The target was a plasmid stabilization protein from the Parcubacteria group.

Target sequence: MRVDYHSNFKKQFKKLPKSIQDKFYLRLKVFLDNPFASELNNHALKGRYRECRSINVTGDMRTVYSMKEGKDIIVFLLIGSHSELYG

Starting antibody Fv, with its heavy chain (HC) and light chain (LC) each numbered sequentially: VH: QVQLVQSGAEVKKPGSSVKVSCKASGYTFTLDGISWVRQAPGQGLEYLGIIYVGFGNTNYNEKFKGRVTITADKSTSTAYMELSSLRSEDTAVYYCARLDVFSIPGEDDREVWGQGTMVTVSS VL: DVVMTQSPLSLPVTLGQPASISCRSSQSLQFDEGFSKLYWFQQRPGQSPRRLIYEASNRDSGVPDRFSGSGSGTDFTLKISRVEAEDVGVYYCMQSVSVIPTFGQGTKLEIK

Computed backbone of the complex, before any changes:
């Protein structure tokens, strides 16, 4: 599974504290081993993010991704707190 | 220190197979794919394929599909490339690489190449 | 299939002078509004390749700032502002928009 990052994700990620960036890397390791590991709370989104999924980075921080069918590619679209992404 | 260390040079006869190993160290092996690239003497770089070590799936350049097999052993942090039905035109240096094609923000030193493995196919 | 075409294929340069290498793709390499999936590699004689530039214009860590990349869409350029002896080698562009990356043919840079 190839992983790509949208420009929006890159911009948001760059602003995050190093500690949160490091936690994203730890979650990415878990995700690449098993994207549906229970600790990730991987779930489908609705509304404006329909066709996207969310996983947890921290208790409050989330990241949103989508899959490109037939291309075996995951694109991380957004990262932020629950309120920043959904508020 | 991130390293990819490849197995030694091989001399093979036409029609045989070769399997080149690539041992990774200094990073989490399952985070990135391991790519294989070859270079015939005096020629350019040619991409063979990749294994995405975390999921274990592969993608191959269609030119080599059916002759190339790429695998990984997570327990030893080692990737392998096997090329079958060897011909003289398969004589090349074979590289494994973490090509940072998965670009993660703020980490631009993730790219690394193995030292290369010379495979000579001669009768 | 995305075809990558480099120009020139041979580039003799006087020490201390600038050098410029062109790379064109058969399809757009634009990933989104922010960047293109285009990479530049250097291969010194007898060595493994080394990435210089990622996403068209970003220098890798430890790459001298005399190297710069530019371009978008289908047309890209690698520039060396002042060529040094250690810059001798072959330079490759590579695309990663498709699942299987492809390389340009290479540009051999030599000191004349």
């Amino acid at each position: 599974m190839r992983v790509d990052y949208h420009s929006n994700f890159k911009k948001q990620f760059k602003k995050l504290p190093k500690s949160i960036q490091d936690k994203f890397y730890l979650r990415l390791k878990v995700f690449l081993d098993n994207p549906f590991a229970s600790e990730l709370n991987n779930h489908a989104l609705k509304g404006r993010y329909r066709e996207c999924r969310s996983i947890n980075v921290t208790g409050d921080m989330r990241t949103v991704y989508s899959m490109k069918e037939g291309k075996d590619i995951i694109v991380f679209l957004l990262i932020g707190s629950h309120s920043e992404l959904y508020g | 220190q991130v390293q990819l260390v490849q197995s030694g040079a091989e001399v093979k006869k036409p029609g045989s197979s070769v399997k080149v190993s690539c041992k990774a160290s200094g990073y989490t092996f399952t985070l990135d794919g391991i790519s294989w690239v070859r270079q015939a003497p005096g020629q350019g770089l040619e991409y063979l394929g990749i294994i995405y070590v975390g999921f274990g799936n592969t993608n191959y350049n269609e030119k080599f599909k059916g002759r190339v097999t790429i695998t990984a052993d997570k327990s030893t942090s080692t990737a392998y490339m096997e090329l079958s039905s060897l011909r003289s035109e398969d004589t090349a240096v074979y590289y494994c690489a973490r090509l940072d094609v998965f670009s993660i923000p703020g980490e631009d030193d993730r790219e690394v190449w193995g030292q290369g493995t010379m495979v000579t196919v001669s009768s | 299939d995305v075809v990558m075409t480099q120009s020139p294929l041979s580039l003799p340069v006087t020490l201390g002078q600038p050098a410029s290498i062109s790379c064109r793709s058969s399809q757009s390499l634009q990933f989104d509004e922010g960047f293109s999936k285009l990479y530049w590699f250097q291969q010194r004689p007898g060595q493994s390749p080394r990435r210089l530039i990622y996403e068209a214009s970003n220098r890798d860590s430890g790459v001298p700032d005399r190297f710069s990349g530019s371009g978008s869409g289908t047309d890209f350029t690698l520039k060396i502002s002042r060529v040094e002896a250690e810059d001798v080698g072959v330079y490759y562009c590579m695309q990663s928009v498709s699942v299987i990356p492809t390389f340009g043919q290479g540009t051999k840079l030599e000191i004349k």

Every structure and outcome described here was predicted by a model, and none was measured in an experiment.

## Variant 1

The starting design, the first template, received phenylalanine in place of HC Gly54, isoleucine in place of HC Phe55, alanine in place of LC Phe31 and valine in place of LC Phe35. Gly54 had grazed target Leu32 and Asp33, while Phe55 lay against target Met1, Leu32 and Pro35. Phe31 had covered target Asp4 and Val75, and Phe35 target Lys10.

Computationally, the variant bound comparably to the template, which was kept. The pose shifted, bringing Phe54 against target Tyr25 and Lys29, and Ile55 against target Lys29 and Leu32. The smaller LC residues lost their packing, and LC Lys37 its salt bridge to target Asp4. Gains and losses may have cancelled.

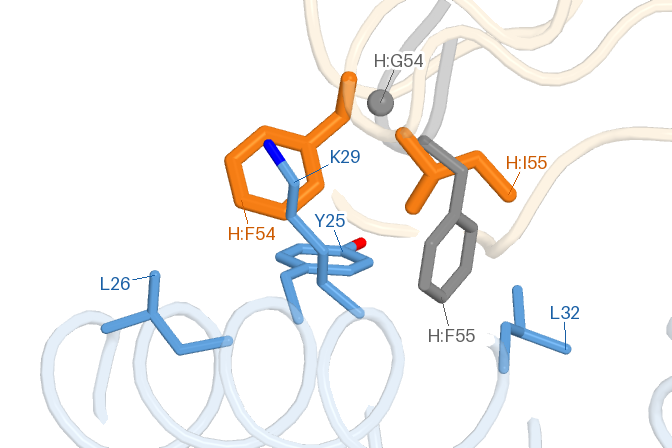
HC Phe54 and Ile55 near target Tyr25, Lys29 and Leu32, with old side chains gray, new ones orange and target residues blue. Each close-up shows one of several predicted models, with close polar atoms joined by dashes; the discussion ignores those that don't recur across predictions.

## Variant 2

Lysine was put in place of LC Gly34, which had brushed target Ser7. Computed binding was essentially unaltered, and the template stayed. The lysine found no lasting partner, probably remaining in solvent.

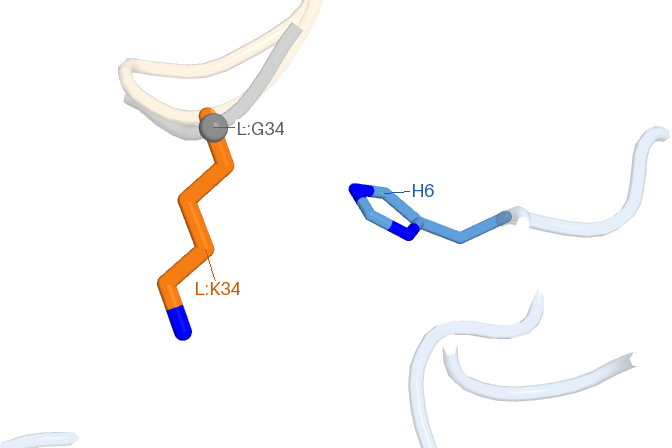
Lysine in place of LC Gly34, near target His6.

## Variant 3

Isoleucine in place of LC Phe35 removed a ring that had rested on target Lys10. The predicted call was no difference, so the template stood. Isoleucine only skimmed target Ser7, suggesting that the ring's packing was dispensable.

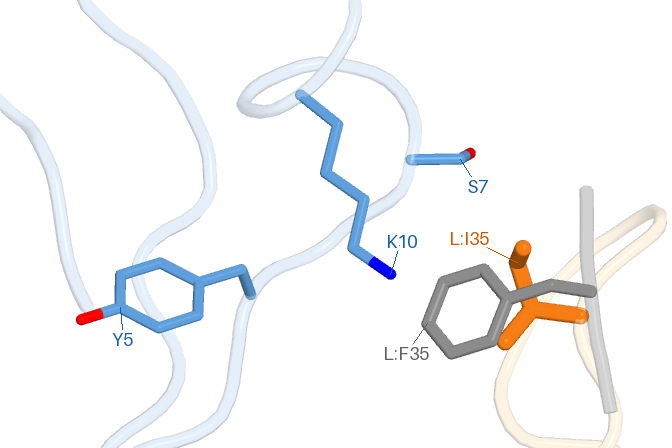
Isoleucine in place of LC Phe35, near target Tyr5, Ser7 and Lys10.

## Variant 4

This variant had leucine in place of LC Asp32 and tyrosine in place of LC Glu55. Asp32 had hydrogen-bonded to the backbone and side chain of target Ser7, and Glu55 had formed a salt bridge with target Lys10.

The pair was predicted to weaken the interaction greatly and was discarded. No reliable pose emerged. Losing the carboxylates' polar bonds was a likely cause, although the two mutations' effects could not be separated.

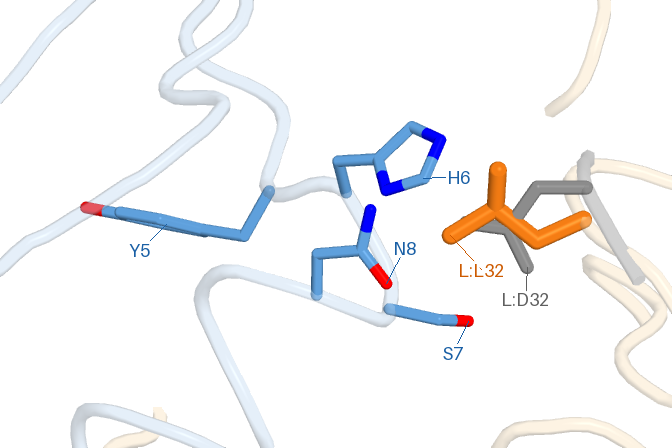
Leucine in place of LC Asp32, overlaid on the template's pose near target His6, Ser7 and Asn8.

## Variant 5

Leucine went in place of HC Gly54, at the edge of target Leu32 and Asp33, and tyrosine in place of LC Ser98, whose backbone hydrogen-bonded to target Arg2.

Modelled affinity seemed unchanged, and neither mutation was kept. Leucine made no stable contact, and tyrosine preserved the bond, as a main-chain interaction allows. A new salt bridge between LC Asp32 and target Lys68 brought no evident benefit.

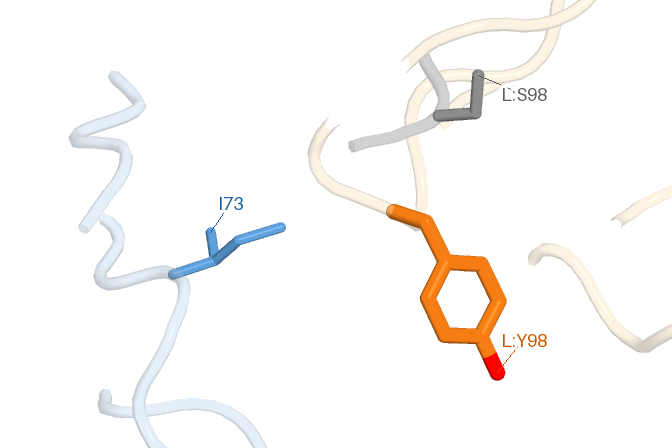
Tyrosine in place of LC Ser98, near target Ile73.

## Variant 6

The HC received alanine in place of Ser103 and serine in place of Ile104, and the LC aspartate in place of both Gly34 and Ser96. Ile104 had packed against target Tyr5 and Tyr25, and the Ser96 backbone had bonded to target Arg2. Ser103 and Gly34 had lightly touched target Tyr5 and Ser7, respectively.

Swapping these in left an equally good predicted binder, and the template remained. Asp96 added a salt bridge to target Arg2, while Ser104 retained only target Tyr25. Better charge pairing may have offset poorer packing.

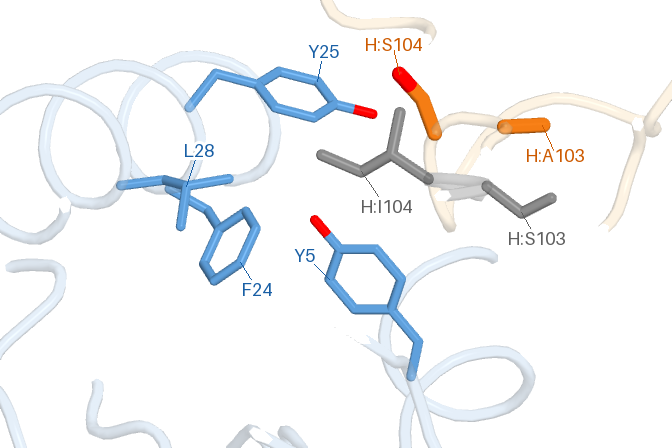
HC Ala103 and Ser104 in place of serine and isoleucine, near target Tyr5 and Tyr25.

## Variant 7

Glutamine in place of HC Glu107 accompanied three LC mutations: tryptophan in place of Phe35, arginine in place of Ser96 and isoleucine in place of Val97. Glu107 had lacked a steady partner, Phe35 had leaned on target Lys10, and Ser96 had bonded to target Arg2, which Val97 grazed.

In the computation, the variant compared unfavorably with the template and was dropped. It could not be placed confidently on the target. Repulsion between Arg96 and target Arg2 was plausible, but was not tested alone.

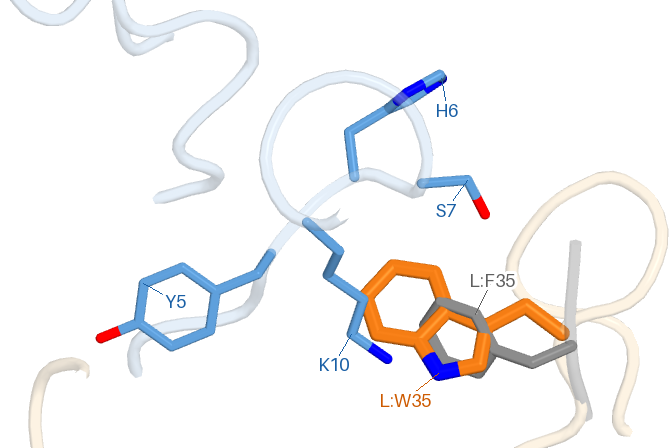
Tryptophan in place of LC Phe35, overlaid on the template's pose near target Ser7 and Lys10.

## Variant 8

Arginine was put in place of HC Phe55, which had contacted target Met1, Leu32 and Pro35. Tighter binding was computed, and this variant became the template.

Arginine still packed against target Met1 and Leu32, so the contacts alone did not explain the gain. Its charge may have suited nearby target Asp33, although no salt bridge appeared.

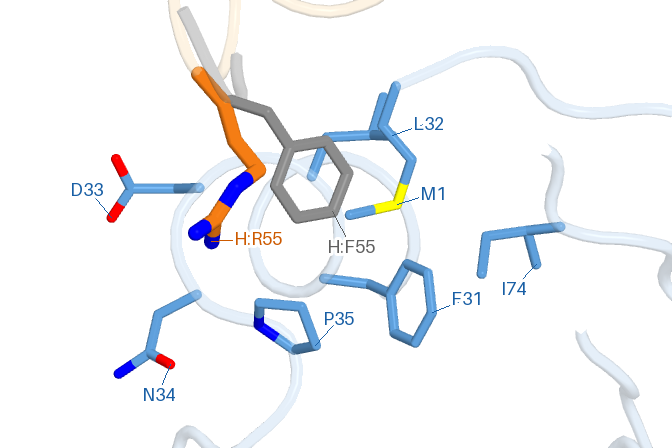
Arginine in place of HC Phe55, near target Met1, Leu32, Asp33 and Pro35.

## Variant 9

Phenylalanine went in place of HC Asp100, which had no persistent target contact. The prediction showed no real difference, and the mutation was set aside. The ring did not engage the target either, although neighboring HC Phe102 gained packing against target Val3 and a backbone hydrogen bond to target Tyr5.

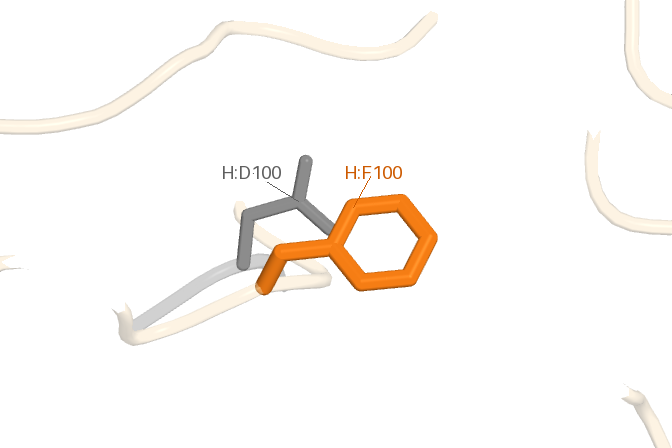
Phenylalanine in place of HC Asp100, with no target residue close enough to draw.

## Variant 10

The HC received isoleucine in place of Thr28, glycine in place of Ser103 and valine in place of Ile104, and the LC lysine in place of Asp32. Thr28 had touched target Lys29, Ser103 nothing consistently, and Ile104 target Phe13 and Tyr25. Asp32 had lain against target His6 and bonded to target Ser7.

Together they sharply weakened the predicted interaction and were rejected. No dependable pose was obtained. As in variant 4, Asp32 had given way to a side chain unable to accept hydrogen bonds, making its loss the leading suspect.

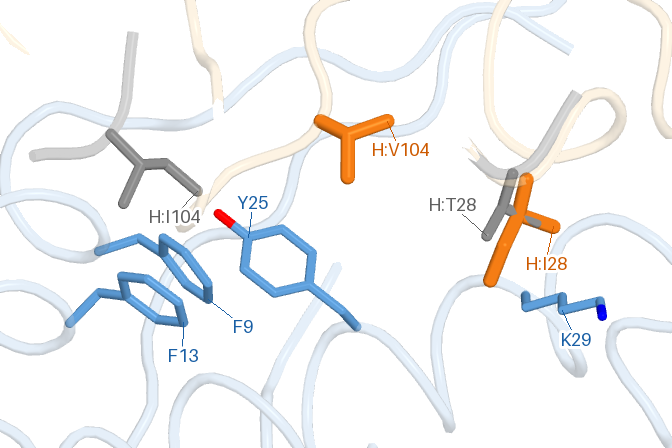
HC Ile28 and Val104 in place of threonine and isoleucine, overlaid on the template's pose near target Phe13, Tyr25 and Lys29.

## Variant 11

This variant combined leucine in place of HC Phe102, aspartate in place of HC Pro105, tyrosine in place of LC Lys37 and tryptophan in place of LC Ser98. In the template, Phe102 grazed target Tyr5 and Pro105 had no stable contact. Lys37 paired with target Asp4 near target Arg2, to which the Ser98 backbone bonded.

Predicted affinity was lower, so the template was retained. In a shifted pose, Leu102 settled among target Tyr5, Phe9, Lys10 and Phe13, but HC Thr28, Leu31 and Arg55 each lost packing. Tyr37 offered target Asp4 only a hydrogen bond. These losses may have outweighed the new packing.

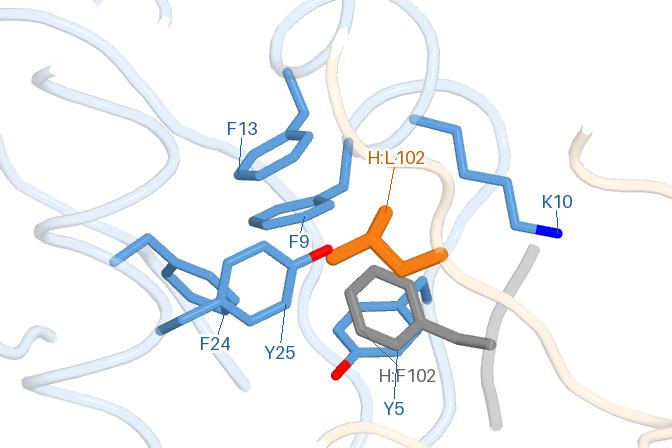
Leucine in place of HC Phe102, near target Tyr5, Phe9, Lys10 and Phe13.

## Variant 12

Arginine was put in place of LC Lys37, the salt-bridge partner of target Asp4. The swap left a weaker predicted binder and was not kept.

Both the bridge and the nearness to positively charged target Arg2 persisted, while HC Leu31 lost target Leu28. The bulkier guanidinium group may have fitted less well, though the contacts gave no clear cause.

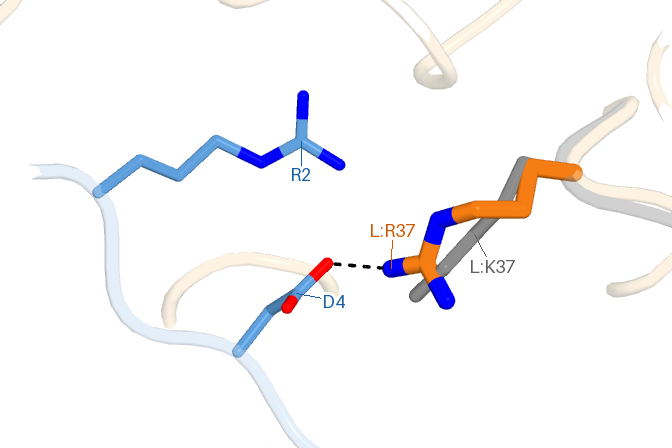
Arginine in place of LC Lys37, near target Arg2 and Asp4.

## Variant 13

Valine went in place of HC Phe102, which had only glanced off target Tyr5. The variant bound much like the template in the model and was not adopted. Valine packed against that tyrosine, suggesting that a smaller hydrophobic residue sufficed in this setting.

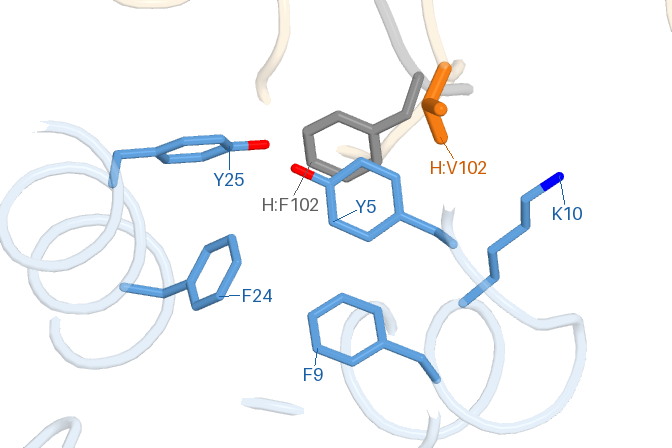
Valine in place of HC Phe102, near target Tyr5, Phe9 and Tyr25.

## Variant 14

Tyrosine was put in place of HC Leu31, which had rested on target Leu28 and Lys29. Computed binding was weaker, and leucine stayed.

The tyrosine lay on target Tyr25 instead. HC Thr28 lost target Lys29, and HC Asn57 its hydrogen bond to target Met1, suggesting that the larger ring disturbed the surrounding fit.

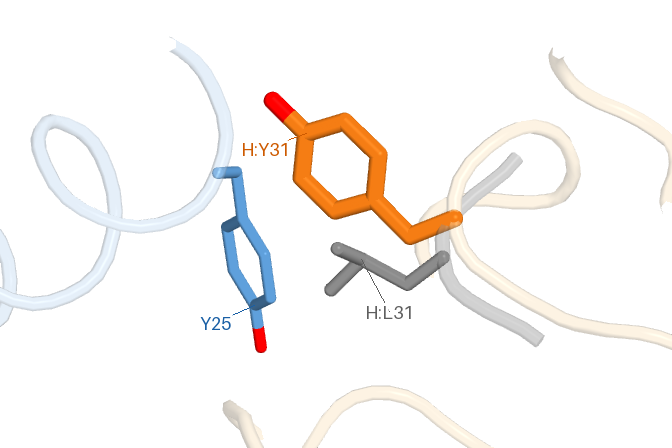
Tyrosine in place of HC Leu31, beside target Tyr25.

## Variant 15

Leucine went in place of both HC Gly54 and HC Ile104, and threonine in place of both HC Val101 and LC Phe35. Gly54 had skirted target Leu32 and Asp33, and Val101 had no regular contact. Ile104 had packed against target Phe13 and Tyr25, and Phe35 against target Ser7 and Lys10.

The predicted call was better, and all four entered the template. Leu54 packed against target Leu32 and Asp33, Leu104 nestled among target Tyr5, Phe9 and Phe13, and Thr35 hydrogen-bonded to target Ser7. Thr101 remained unengaged. Improved hydrophobic fit probably outweighed some packing lost elsewhere, but no single mutation could be credited; Leu54 had found no partner in variant 5.

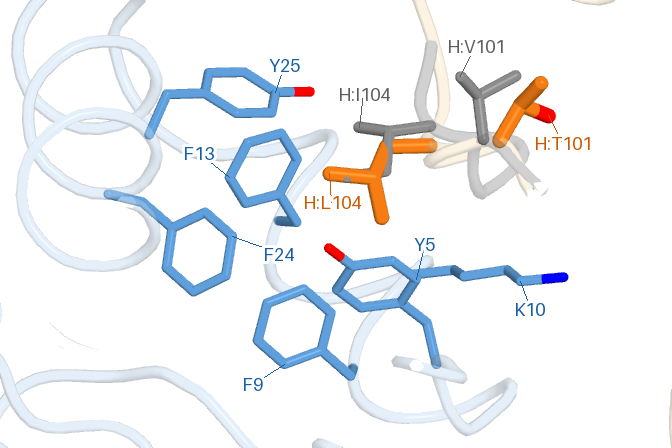
HC Leu104 and Thr101 in place of isoleucine and valine, with target Tyr5, Phe9, Phe13 and Tyr25.

## Variant 16

The LC received lysine in place of Gly34, which had brushed target Ser7, and methionine in place of Ser98, whose backbone bonded to target Arg2.

The pair strengthened the modelled interaction and was carried forward. Met98 kept the bond and reached target Glu69, while Lys34 packed against target Ser7, which lost its bond to LC Thr35. Because Lys34 alone had been neutral in variant 2, the gain probably depended on methionine or on the altered template.

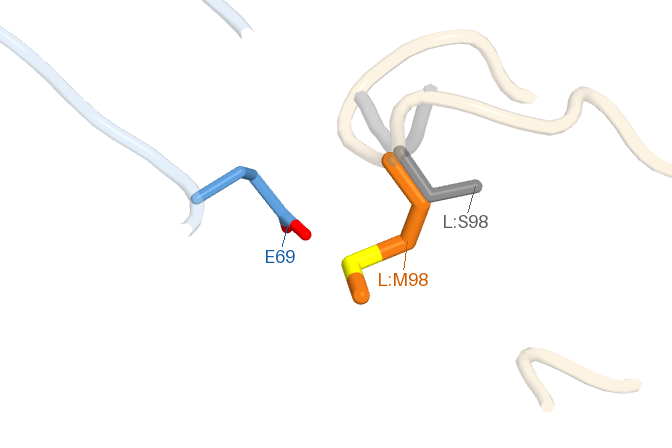
Methionine in place of LC Ser98, beside target Glu69.

## Variant 17

Valine was put in place of LC Gln30, which made no sustained target contact. Expected affinity seemed the same, and the template was unchanged. Valine also stayed clear of the target, the likely reason it mattered little.

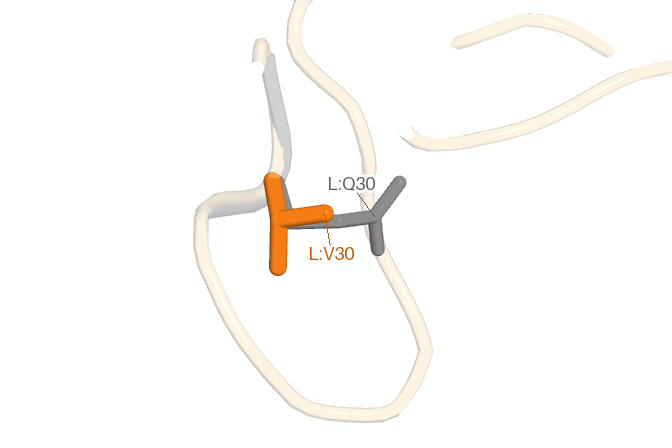
Valine in place of LC Gln30, with no target residue near enough to show.

## Variant 18

Phenylalanine was again put in place of HC Asp100, which still lacked a steady partner. The swap gave a stronger predicted binder, which became the template.

The ring now lay against target Arg2. HC Phe102 gained packing against target Tyr25, and the backbones of HC Phe102 and Leu104 hydrogen-bonded to target Tyr5 and Tyr25, respectively. The contrast with variant 9 suggested that the intervening mutations had brought the ring within reach.

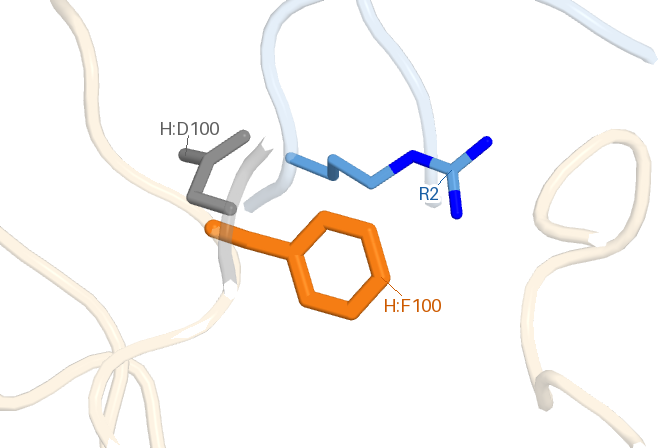
Phenylalanine in place of HC Asp100, beside target Arg2.

## The resulting design

Variant 18 was the best overall, predicted to bind far better than the start. It carried HC Leu54, Arg55, Phe100, Thr101 and Leu104, with LC Lys34, Thr35 and Met98.

Final sequence: VH: QVQLVQSGAEVKKPGSSVKVSCKASGYTFTLDGISWVRQAPGQGLEYLGIIYVLRGNTNYNEKFKGRVTITADKSTSTAYMELSSLRSEDTAVYYCARLFTFSLPGEDDREVWGQGTMVTVSS VL: DVVMTQSPLSLPVTLGQPASISCRSSQSLQFDEKTSKLYWFQQRPGQSPRRLIYEASNRDSGVPDRFSGSGSGTDFTLKISRVEAEDVGVYYCMQSVMVIPTFGQGTKLEIK

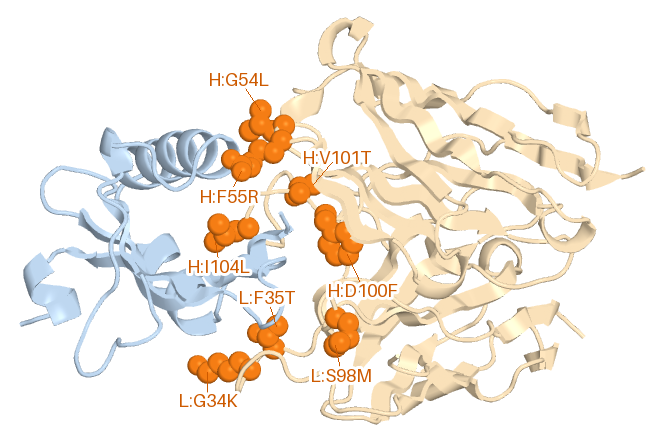
The final complex, with the target pale blue, the binder pale orange and side chains that differ from the start as orange spheres.

On the HC, the predictions favored mostly hydrophobic packing: leucine at 104 among target Tyr5, Phe9, Phe13 and Tyr25, phenylalanine at 100 against target Arg2, and leucines at 31 and 54 along the target helix bearing Lys29, Leu32 and Asp33. The contacts at 54 and 100 depended on the surrounding sequence. Arginine was preferred at 55, where it ultimately hydrogen-bonded to the backbone of target Asp33.

On the LC, they favored keeping the polar pairings: Asp32 with target Ser7, Lys37 with target Asp4 and, less certainly, Glu55 with target Lys10. Positions 96 and 98 held target Arg2 through their backbones and allowed some variation, while 35 needed no aromatic ring.

The predictions argued against tyrosine at HC 31 and even the conservative arginine at LC 37. Replacing LC Asp32 or putting a positive charge at LC 96 also appeared best avoided, although that evidence came only from combined mutations.